# Mutating a minibinder against fibroblast growth factor

The target is a fibroblast growth factor.

Target sequence: MLVYPAVINRTMGTIALACNDMTPEQMATNVNCSSPERHTRSYDYMEGGDIRVRRLFCRTQWYLRIDKRGKVKGTQEMKNSYNIMEIRTVAVGIVAIKGVESEYYLAMNKEGKLYAKKECNEDCNFKELILENHYNTYASAKWTHSGGEMFVALNQKGVPVRGKKTKKEQKTAHFLPMAIT

Starting binder: DLIEEFKEDIRNIFKSIKSLDDASRRAKNHLEALLLNPSIPPSLKAKVKAAYDEVVKEMKDYKALKELANQ

Predicted structure:
């Protein structure tokens, strides 16, 4: 069996060429342009906030998943219905994340443990930030630790990372929301 | 920037993942996530799409060779 790394290196070179044309001004201008999903605003908690349906892909190559038992973990199975999240704006810059199939809300407690709940409370509120590199972070809106924010994160094995061991700049806390096709 | 971060992520995948099949699948999934992210500008998405299509083609060629070698 022969597959060589040169195929992958050529693909990386193609990506490098594709991104050379993007400038900071283009990114800043595009940030001010509303996406269709973010253009509709409602500040009614849980009822009328901006609603997006996404898979959340961690930079560690794991899809965020909430199963029917309420277990939060990563999976590599892209076409898993437990990966489909409803992301609802509940206040400016604050979202709630609900597994559509499981009907559980993603939550983080005071100790920074990721878990899931059927009924939303303040543990389900996350600050959503779009980073300059287009990844999103999700920090507990309620809880911090040692002067720092606590982030939703999946490690290299797809296991949730405790919030007090997370930092904004770590790959484990970086997610790409994917539109559902 | 995004390109250098992506290159670093891919290098790390191939350092830590011993199966070329697994590493290629992760790279494909990562490109798909970039492609389907609504905040990425359309001009960048076109370039990501081209790279995605190339990765898919190389994976098909690899799979065909792997199956031939197993006969």
């Amino acid at each position: 069996m022969l597959v060589y790394p040169a195929v992958i290196n050529r693909t990386m070179g193609t990506i490098a060429l594709a991104c050379n044309d993007m400038t900071p001004e283009q990114m800043a201008t595009n940030v001010n342009c509303s996406s269709p999903e973010r253009h509709t605003r409602s500040y009614d908690y849980m009822e009328g906030g901006d609603i997006r349906v996404r898979r959340l892909f961690c930079r560690t190559q794991w899809y965020l998943r909430i199963d029917k038992r309420g277990k939060v973990k990563g999976t590599q199975e892209m076409k898993n219905s437990y990966n489909i999240m409803e992301i609802r704006t509940v206040a400016v810059g604050i979202v709630a994340i609900k597994g559509v199939e499981s009907e559980y809300y993603l939550a983080m407690n005071k100790e920074g443990k990721l878990y899931a709940k059927k009924e939303c409370n303040e543990d389900c509120n996350f600050k959503e930030l779009i980073l300059e590199n287009h990844y999103n972070t999700y920090a507990s809106a309620k809880w911090t630790h040692s002067g720092g924010e606590m982030f939703v994160a999946l490690n290299q094995k797809g296991v949730p990372v405790r919030g007090k061991k997370t930092k904004k700049e770590q790959k484990t806390a970086h997610f790409l929301p994917m539109a559902i096709t | 920037d995004l390109i250098e971060e992506f290159k670093e992520d891919i290098r790390n995948i191939f350092k830590s993942i011993k199966s070329l099949d697994d590493a290629s699948r992760r790279a494909k999934n990562h490109l798909e996530a970039l492609l389907l992210n609504p905040s990425i500008p359309p001009s960048l998405k076109a370039k990501v799409k081209a790279a995605y299509d190339e990765v898919v083609k190389e994976m098909k060629d690899y799979k065909a060779l792997k199956e031939l070698a197993n006969q």

All structures and outcomes here were computed, and none was checked by experiment.

## Helix 1 and its neighbors

The first step mutated the binder's glutamate 5 to glutamine, alanine 50 to phenylalanine and glutamate 67 to glutamine. Only Glu5 had a steady contact, a salt bridge with target Arg59. Predicted affinity rose sharply, and all three mutations were kept. Gln5 hydrogen-bonded to target Arg59 and Asn133, and binder Asp9 gained a bond to target Tyr135. Phe50 and Gln67 made no lasting contact, and no single mutation could be credited.

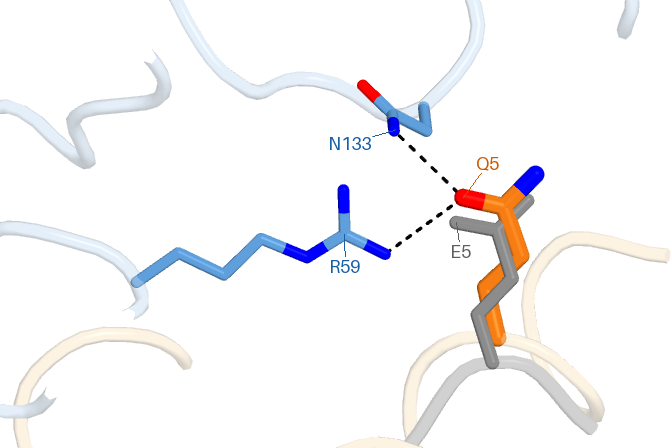
Glutamate 5 to glutamine by Arg59 and Asn133, the old binder overlaid on the new pose, with the old side chain gray, the new orange and target residues blue. Dashes in these pictures mark polar contacts in a single prediction; the discussion ignores those that don't recur across predictions.

Next came phenylalanine 14 to leucine and leucine 44 to glutamine. Phe14 had rested on target Met12 and Ile15, while Leu44 had no steady partner. The pair was predicted to be very damaging and was dropped. No reliable pose emerged, perhaps because both mutations removed hydrophobic bulk that supported the binder's fold.

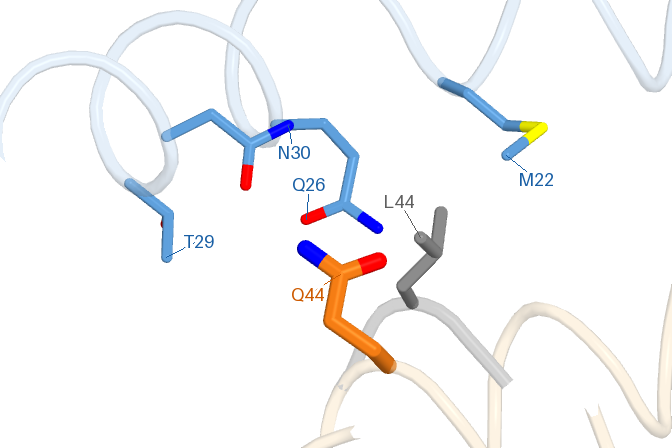
Leucine 44 to glutamine, overlaid on the earlier pose, near target Met22, Gln26, Thr29 and Asn30.

Step 3 changed histidine 30 to glutamate, glutamate 32 to lysine and alanine 33 to methionine. His30 had lain against target Phe57 and Arg59 and hydrogen-bonded to Gln61 and Tyr135. Glu32 had touched target Met78, and Ala33 had nestled among target Phe57, Leu176 and Met178. Predicted affinity fell steeply. The binder could not be placed with confidence, possibly through losing the histidine's bonds or crowding the alanine's site.

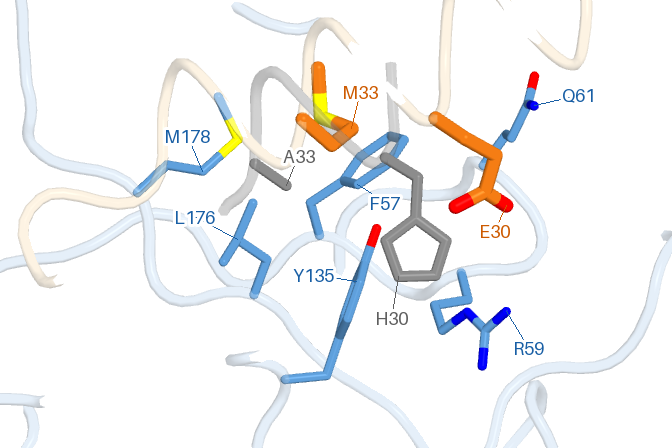
Histidine 30 to glutamate and alanine 33 to methionine, with target Phe57, Arg59, Gln61, Tyr135, Leu176 and Met178.

The best design so far then received glutamine 5 to glutamate and isoleucine 40 to histidine. Gln5 had bonded to target Arg59 and Asn133, and Ile40 had leaned on target His134. This was predicted to stabilize the complex, and both were carried forward. In a shifted pose, Glu5 regained its salt bridge while keeping the Asn133 bond, and His40 only grazed His134. The restored charge pair may have helped, which suggests glutamine 5 was not essential to the first gain.

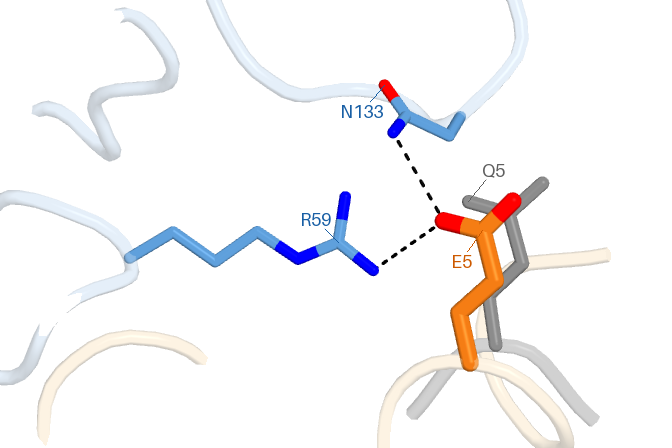
Glutamine 5 to glutamate beside target Arg59 and Asn133.

## Helix 2 and the following loop

Arginine 26 to lysine, leucine 34 to valine and proline 38 to glutamine made up step 5. The old residues had touched, respectively, target Gln61 and Gln76, Leu176, and Arg54 and Ala179. The set was predicted to destabilize the complex severely. The binder moved, bringing Lys26 to target Phe57 and both Val34 and Gln38 to target His134. Binder Asp9 lost its salt bridge with target Lys171, so the new contacts may have come at the expense of better ones.

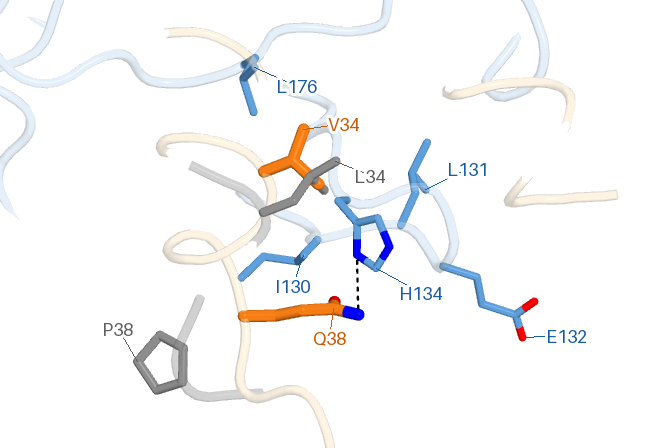
Proline 38 to glutamine and leucine 34 to valine, the old binder overlaid on the new pose, near target Ile130, His134 and Leu176.

Step 6 combined arginine 25 to methionine, arginine 26 to glutamate and alanine 33 to glycine. Arg25 had no steady contact, Arg26 had met target Gln61 and Gln76, and Ala33 had occupied the hydrophobic patch at target Phe57. Predicted affinity dropped far, and the pose was uncertain. Glycine offers no methyl group and tends to loosen helices, either of which could have mattered.

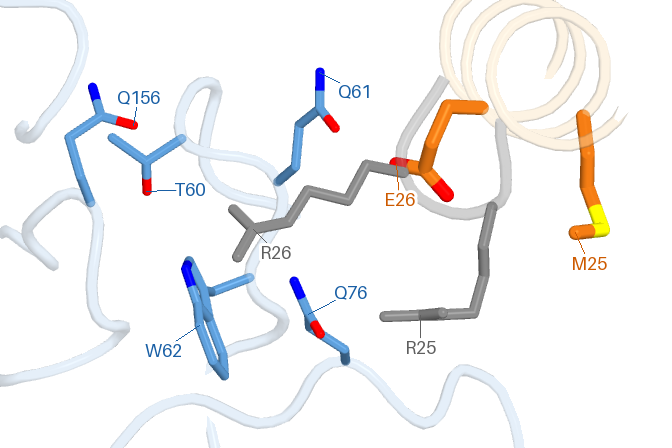
Arginine 26 to glutamate and arginine 25 to methionine, near target Gln61, Trp62 and Gln76.

Glutamate 5 to proline, alanine 33 to glutamine and leucine 34 to methionine followed, altering the contacts with target Arg59 and Asn133, the hydrophobic patch and Leu176. They were predicted to be highly damaging, with no dependable pose. Proline cannot form a salt bridge, and glutamine was probably too large and polar for the patch.

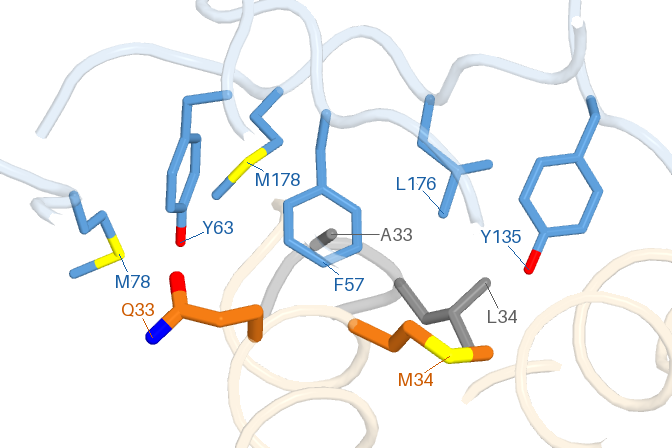
Alanine 33 to glutamine and leucine 34 to methionine, overlaid on the earlier pose, with target Phe57, Leu176 and Met178.

In step 8 the mutations were isoleucine 13 to histidine, arginine 26 to alanine and leucine 36 to isoleucine. Ile13 and Arg26 had both touched target Gln61. Leu36 had lain on target Met178, its backbone hydrogen-bonded to that of target Ala179. A large fall in affinity was predicted. All three replacements still reached the target, but the backbone bond disappeared, as did binder His30's bond to Gln61. Isoleucine branches close to the backbone and may have disturbed the pairing with Ala179.

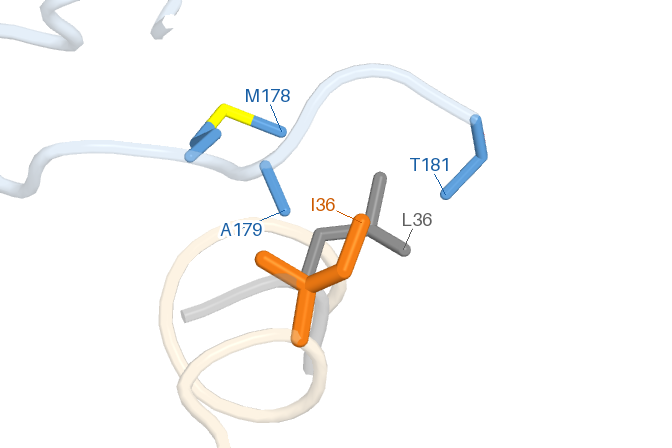
Leucine 36 to isoleucine beside target Met178, Ala179 and Thr181.

Step 9 brought leucine 2 to lysine, isoleucine 13 to leucine and histidine 30 to glycine. Leu2 had touched target His134, while Ile13 and His30 had shared target Gln61. The complex was predicted to be greatly destabilized, and no convincing pose was found. Removing the ring that bonded to both Gln61 and Tyr135 was a plausible cause.

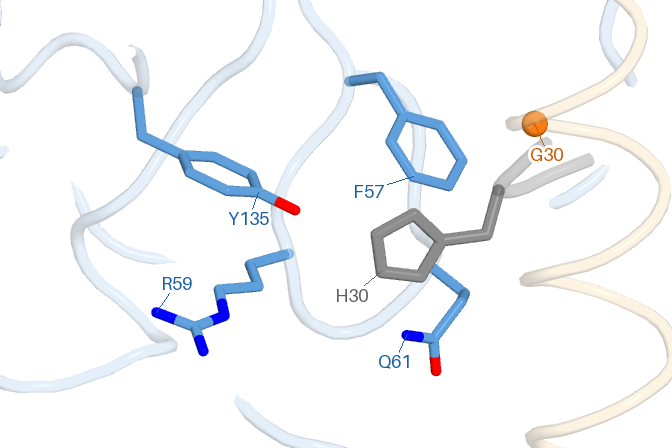
Histidine 30 to glycine, overlaid on the earlier pose, among target Phe57, Arg59, Gln61 and Tyr135.

Arginine 26 to lysine was then tried with alanine 33 to leucine and leucine 36 to glutamate, at positions facing target Gln61 and Gln76, the hydrophobic patch and Met178. Predicted affinity plunged, and the binder's placement was unresolved. Leucine may have overfilled the space at 33 despite its hydrophobic character.

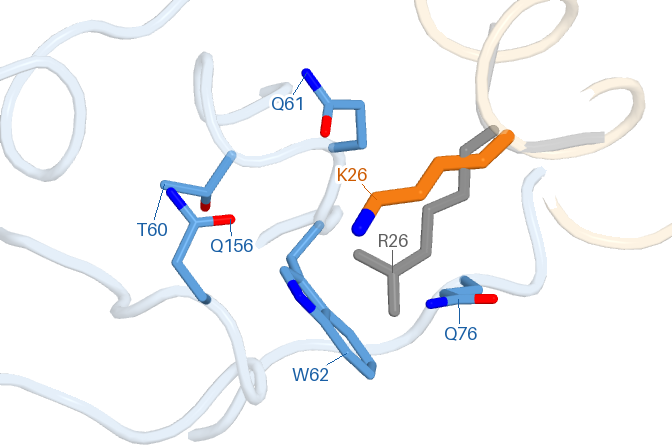
Arginine 26 to lysine, overlaid on the earlier pose, near target Gln61, Trp62 and Gln76.

## The target's Arg59 and Asn133

Step 11 paired glutamate 5 to glycine with arginine 25 to tyrosine. Glu5 had held target Arg59 and Asn133, whereas Arg25 had no regular partner. The pair was predicted to be severely damaging and gave no trustworthy pose. Glycine removed both polar interactions, though tyrosine may have shared the blame.

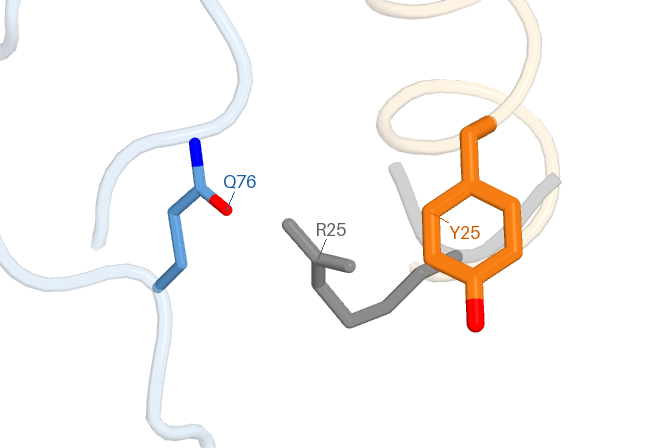
Arginine 25 to tyrosine, overlaid on the earlier pose, near target Gln76.

Glutamate 5 to methionine came with glutamate 32 to glutamine, alanine 33 to valine and leucine 36 to glutamine. Glu5, Ala33 and Leu36 had the contacts already described, and Glu32 had only brushed target Met78 and Met178. Much weaker binding was predicted. Met5 lay against Arg59 and Asn133 without bonding, Val33 missed Leu176, and Gln36 lacked the backbone bond to Ala179. Valine might have held the helix away from the target.

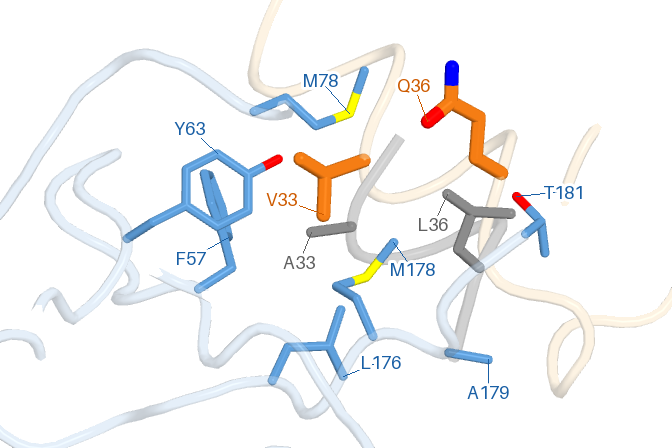
Alanine 33 to valine and leucine 36 to glutamine, with target Phe57, Leu176, Met178 and Ala179.

Step 13 introduced glutamate 5 to lysine, arginine 26 to histidine, asparagine 29 to leucine and alanine 33 to glycine. Alongside the familiar contacts of the other three, Asn29 had touched target Phe57 and Tyr63 and bonded to the backbone of target Gln76. These were predicted to destabilize the complex heavily, leaving the pose in doubt. Among several possible causes, lysine would be expected to repel Arg59.

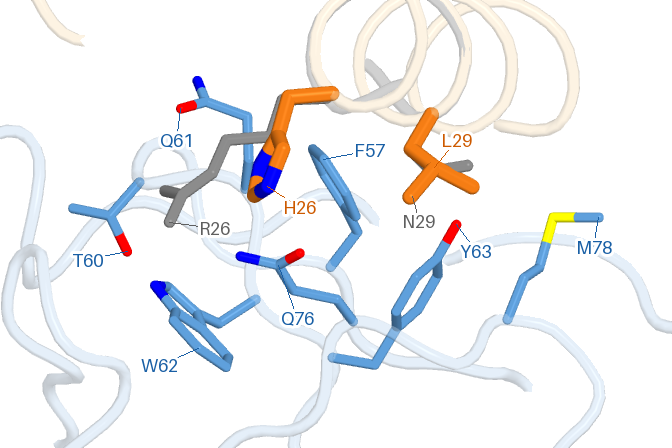
Arginine 26 to histidine and asparagine 29 to leucine, overlaid on the earlier pose, near target Phe57, Tyr63 and Gln76.

The next step took leucine 2 to serine, glutamate 5 to serine, glutamate 32 to arginine and asparagine 37 to leucine. Leu2 had met target His134, and Glu5 target Arg59 and Asn133. Glu32 and Asn37 had made only faint contacts, the latter with target His134, Leu176 and Pro177. Predicted affinity fell a long way, without a credible pose. The short serines probably could not reach the old partners.

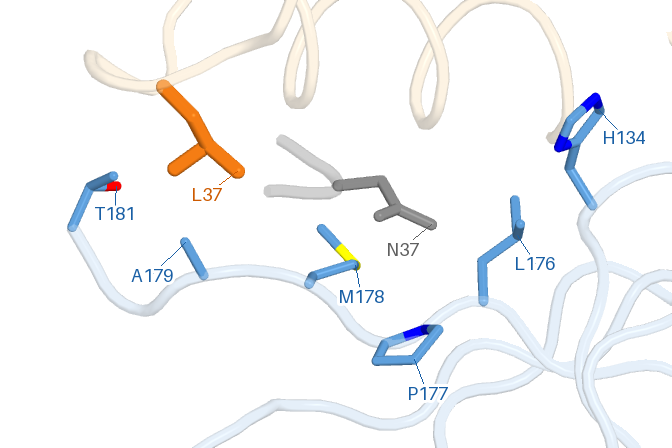
Asparagine 37 to leucine, overlaid on the earlier pose, near target His134, Leu176 and Pro177.

Step 15 changed glutamate 5 to aspartate and asparagine 12 to tryptophan. Glu5 had paired with target Arg59 and Asn133, and Asn12 had skimmed target Lys171. The result was predicted to be very damaging. Yet Asp5 kept both polar interactions, and Trp12 reached target Gln156. Binder Ala33 lost touch with target Leu176, but the contacts did not clearly explain so large a loss.

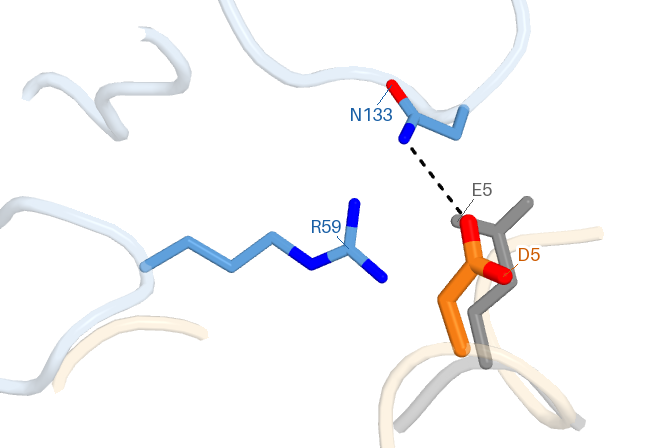
Glutamate 5 to aspartate beside target Arg59 and Asn133.

## The target's His134 and Met178

Step 16 applied arginine 26 to leucine, leucine 36 to glutamine, histidine 40 to isoleucine and aspartate 61 to proline to the best design so far. Arg26 had touched target Gln61 and Gln76, Leu36 had engaged Met178 and Ala179, His40 had grazed His134, and Asp61 had no steady contact. The combination was predicted to be advantageous and was kept. Leu26 lay on Gln76, and Gln36 preserved both the Met178 contact and the backbone bond, unlike in step 12. Binder Ile40 and Leu44 settled against His134, binder Asn37 bonded to target Pro177's backbone, and Pro61 made no lasting contact. A snugger fit around the loop may explain the gain.

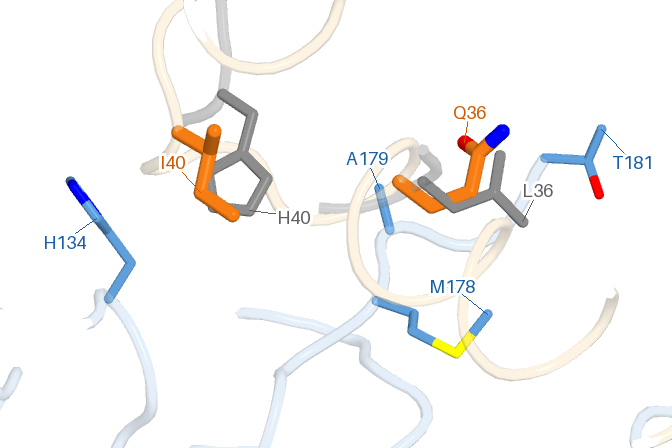
Leucine 36 to glutamine and histidine 40 to isoleucine, with target His134, Met178 and Ala179.

That design then received alanine 33 to methionine and leucine 34 to glutamine. Ala33 had sat among target Phe57, Leu176 and Met178, and Leu34 on Leu176. Predicted affinity fell sharply, and both were discarded. In a different pose, Met33 touched target Leu176 and Pro177, while Gln34 met target His134 and bonded to Asn133's backbone. Added bulk and polarity probably displaced the helix from the patch.

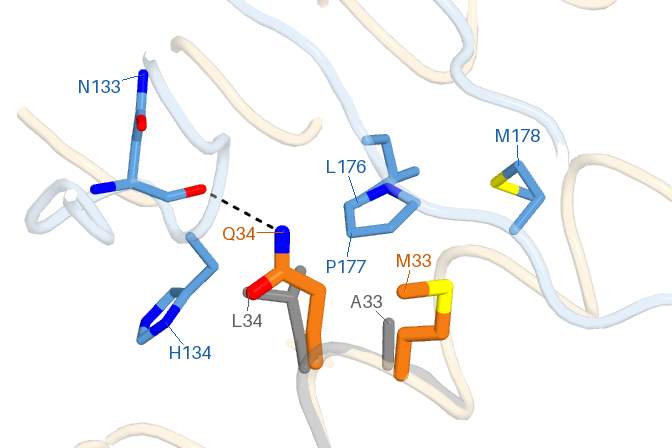
Alanine 33 to methionine and leucine 34 to glutamine, the old binder overlaid on the new pose, near target Asn133, His134, Leu176 and Pro177.

## The whole interface

The best design overall came from step 16, with a confidently modelled interface and much higher predicted affinity than the start. It differed by Leu26, Gln36, Phe50, Pro61 and Gln67, as positions 5 and 40 had reverted.

Final binder: DLIEEFKEDIRNIFKSIKSLDDASRLAKNHLEALLQNPSIPPSLKAKVKFAYDEVVKEMKPYKALKQLANQ

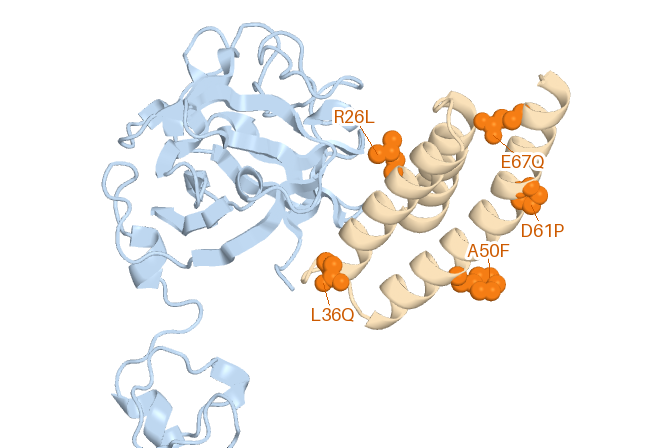
The final complex, target pale blue and binder pale orange, with side chains that differ from the start as orange spheres.

Because mutations always came in groups, individual preferences remain inferences. The predictions favor a small alanine at binder position 33 against target Phe57, Leu176 and Met178, flanked by Leu34 on Leu176, and a histidine at 30 bonding to target Gln61 and Tyr135. They favor acidic side chains near target Arg59: Glu5, which also reaches Asn133, and Asp9, which also pairs with Lys171. Glutamine could serve at 5, but keeping the charge with aspartate did not guarantee a good outcome.

At binder position 36, the backbone bond to target Ala179 appears more important than the choice between leucine and glutamine. Hydrophobic residues at 2, 40 and 44 suit target His134, and position 26 need not be charged. The predictions argue against glycine or larger residues at 33, replacing His30 or Leu34, and glycine, proline or a positive charge at 5.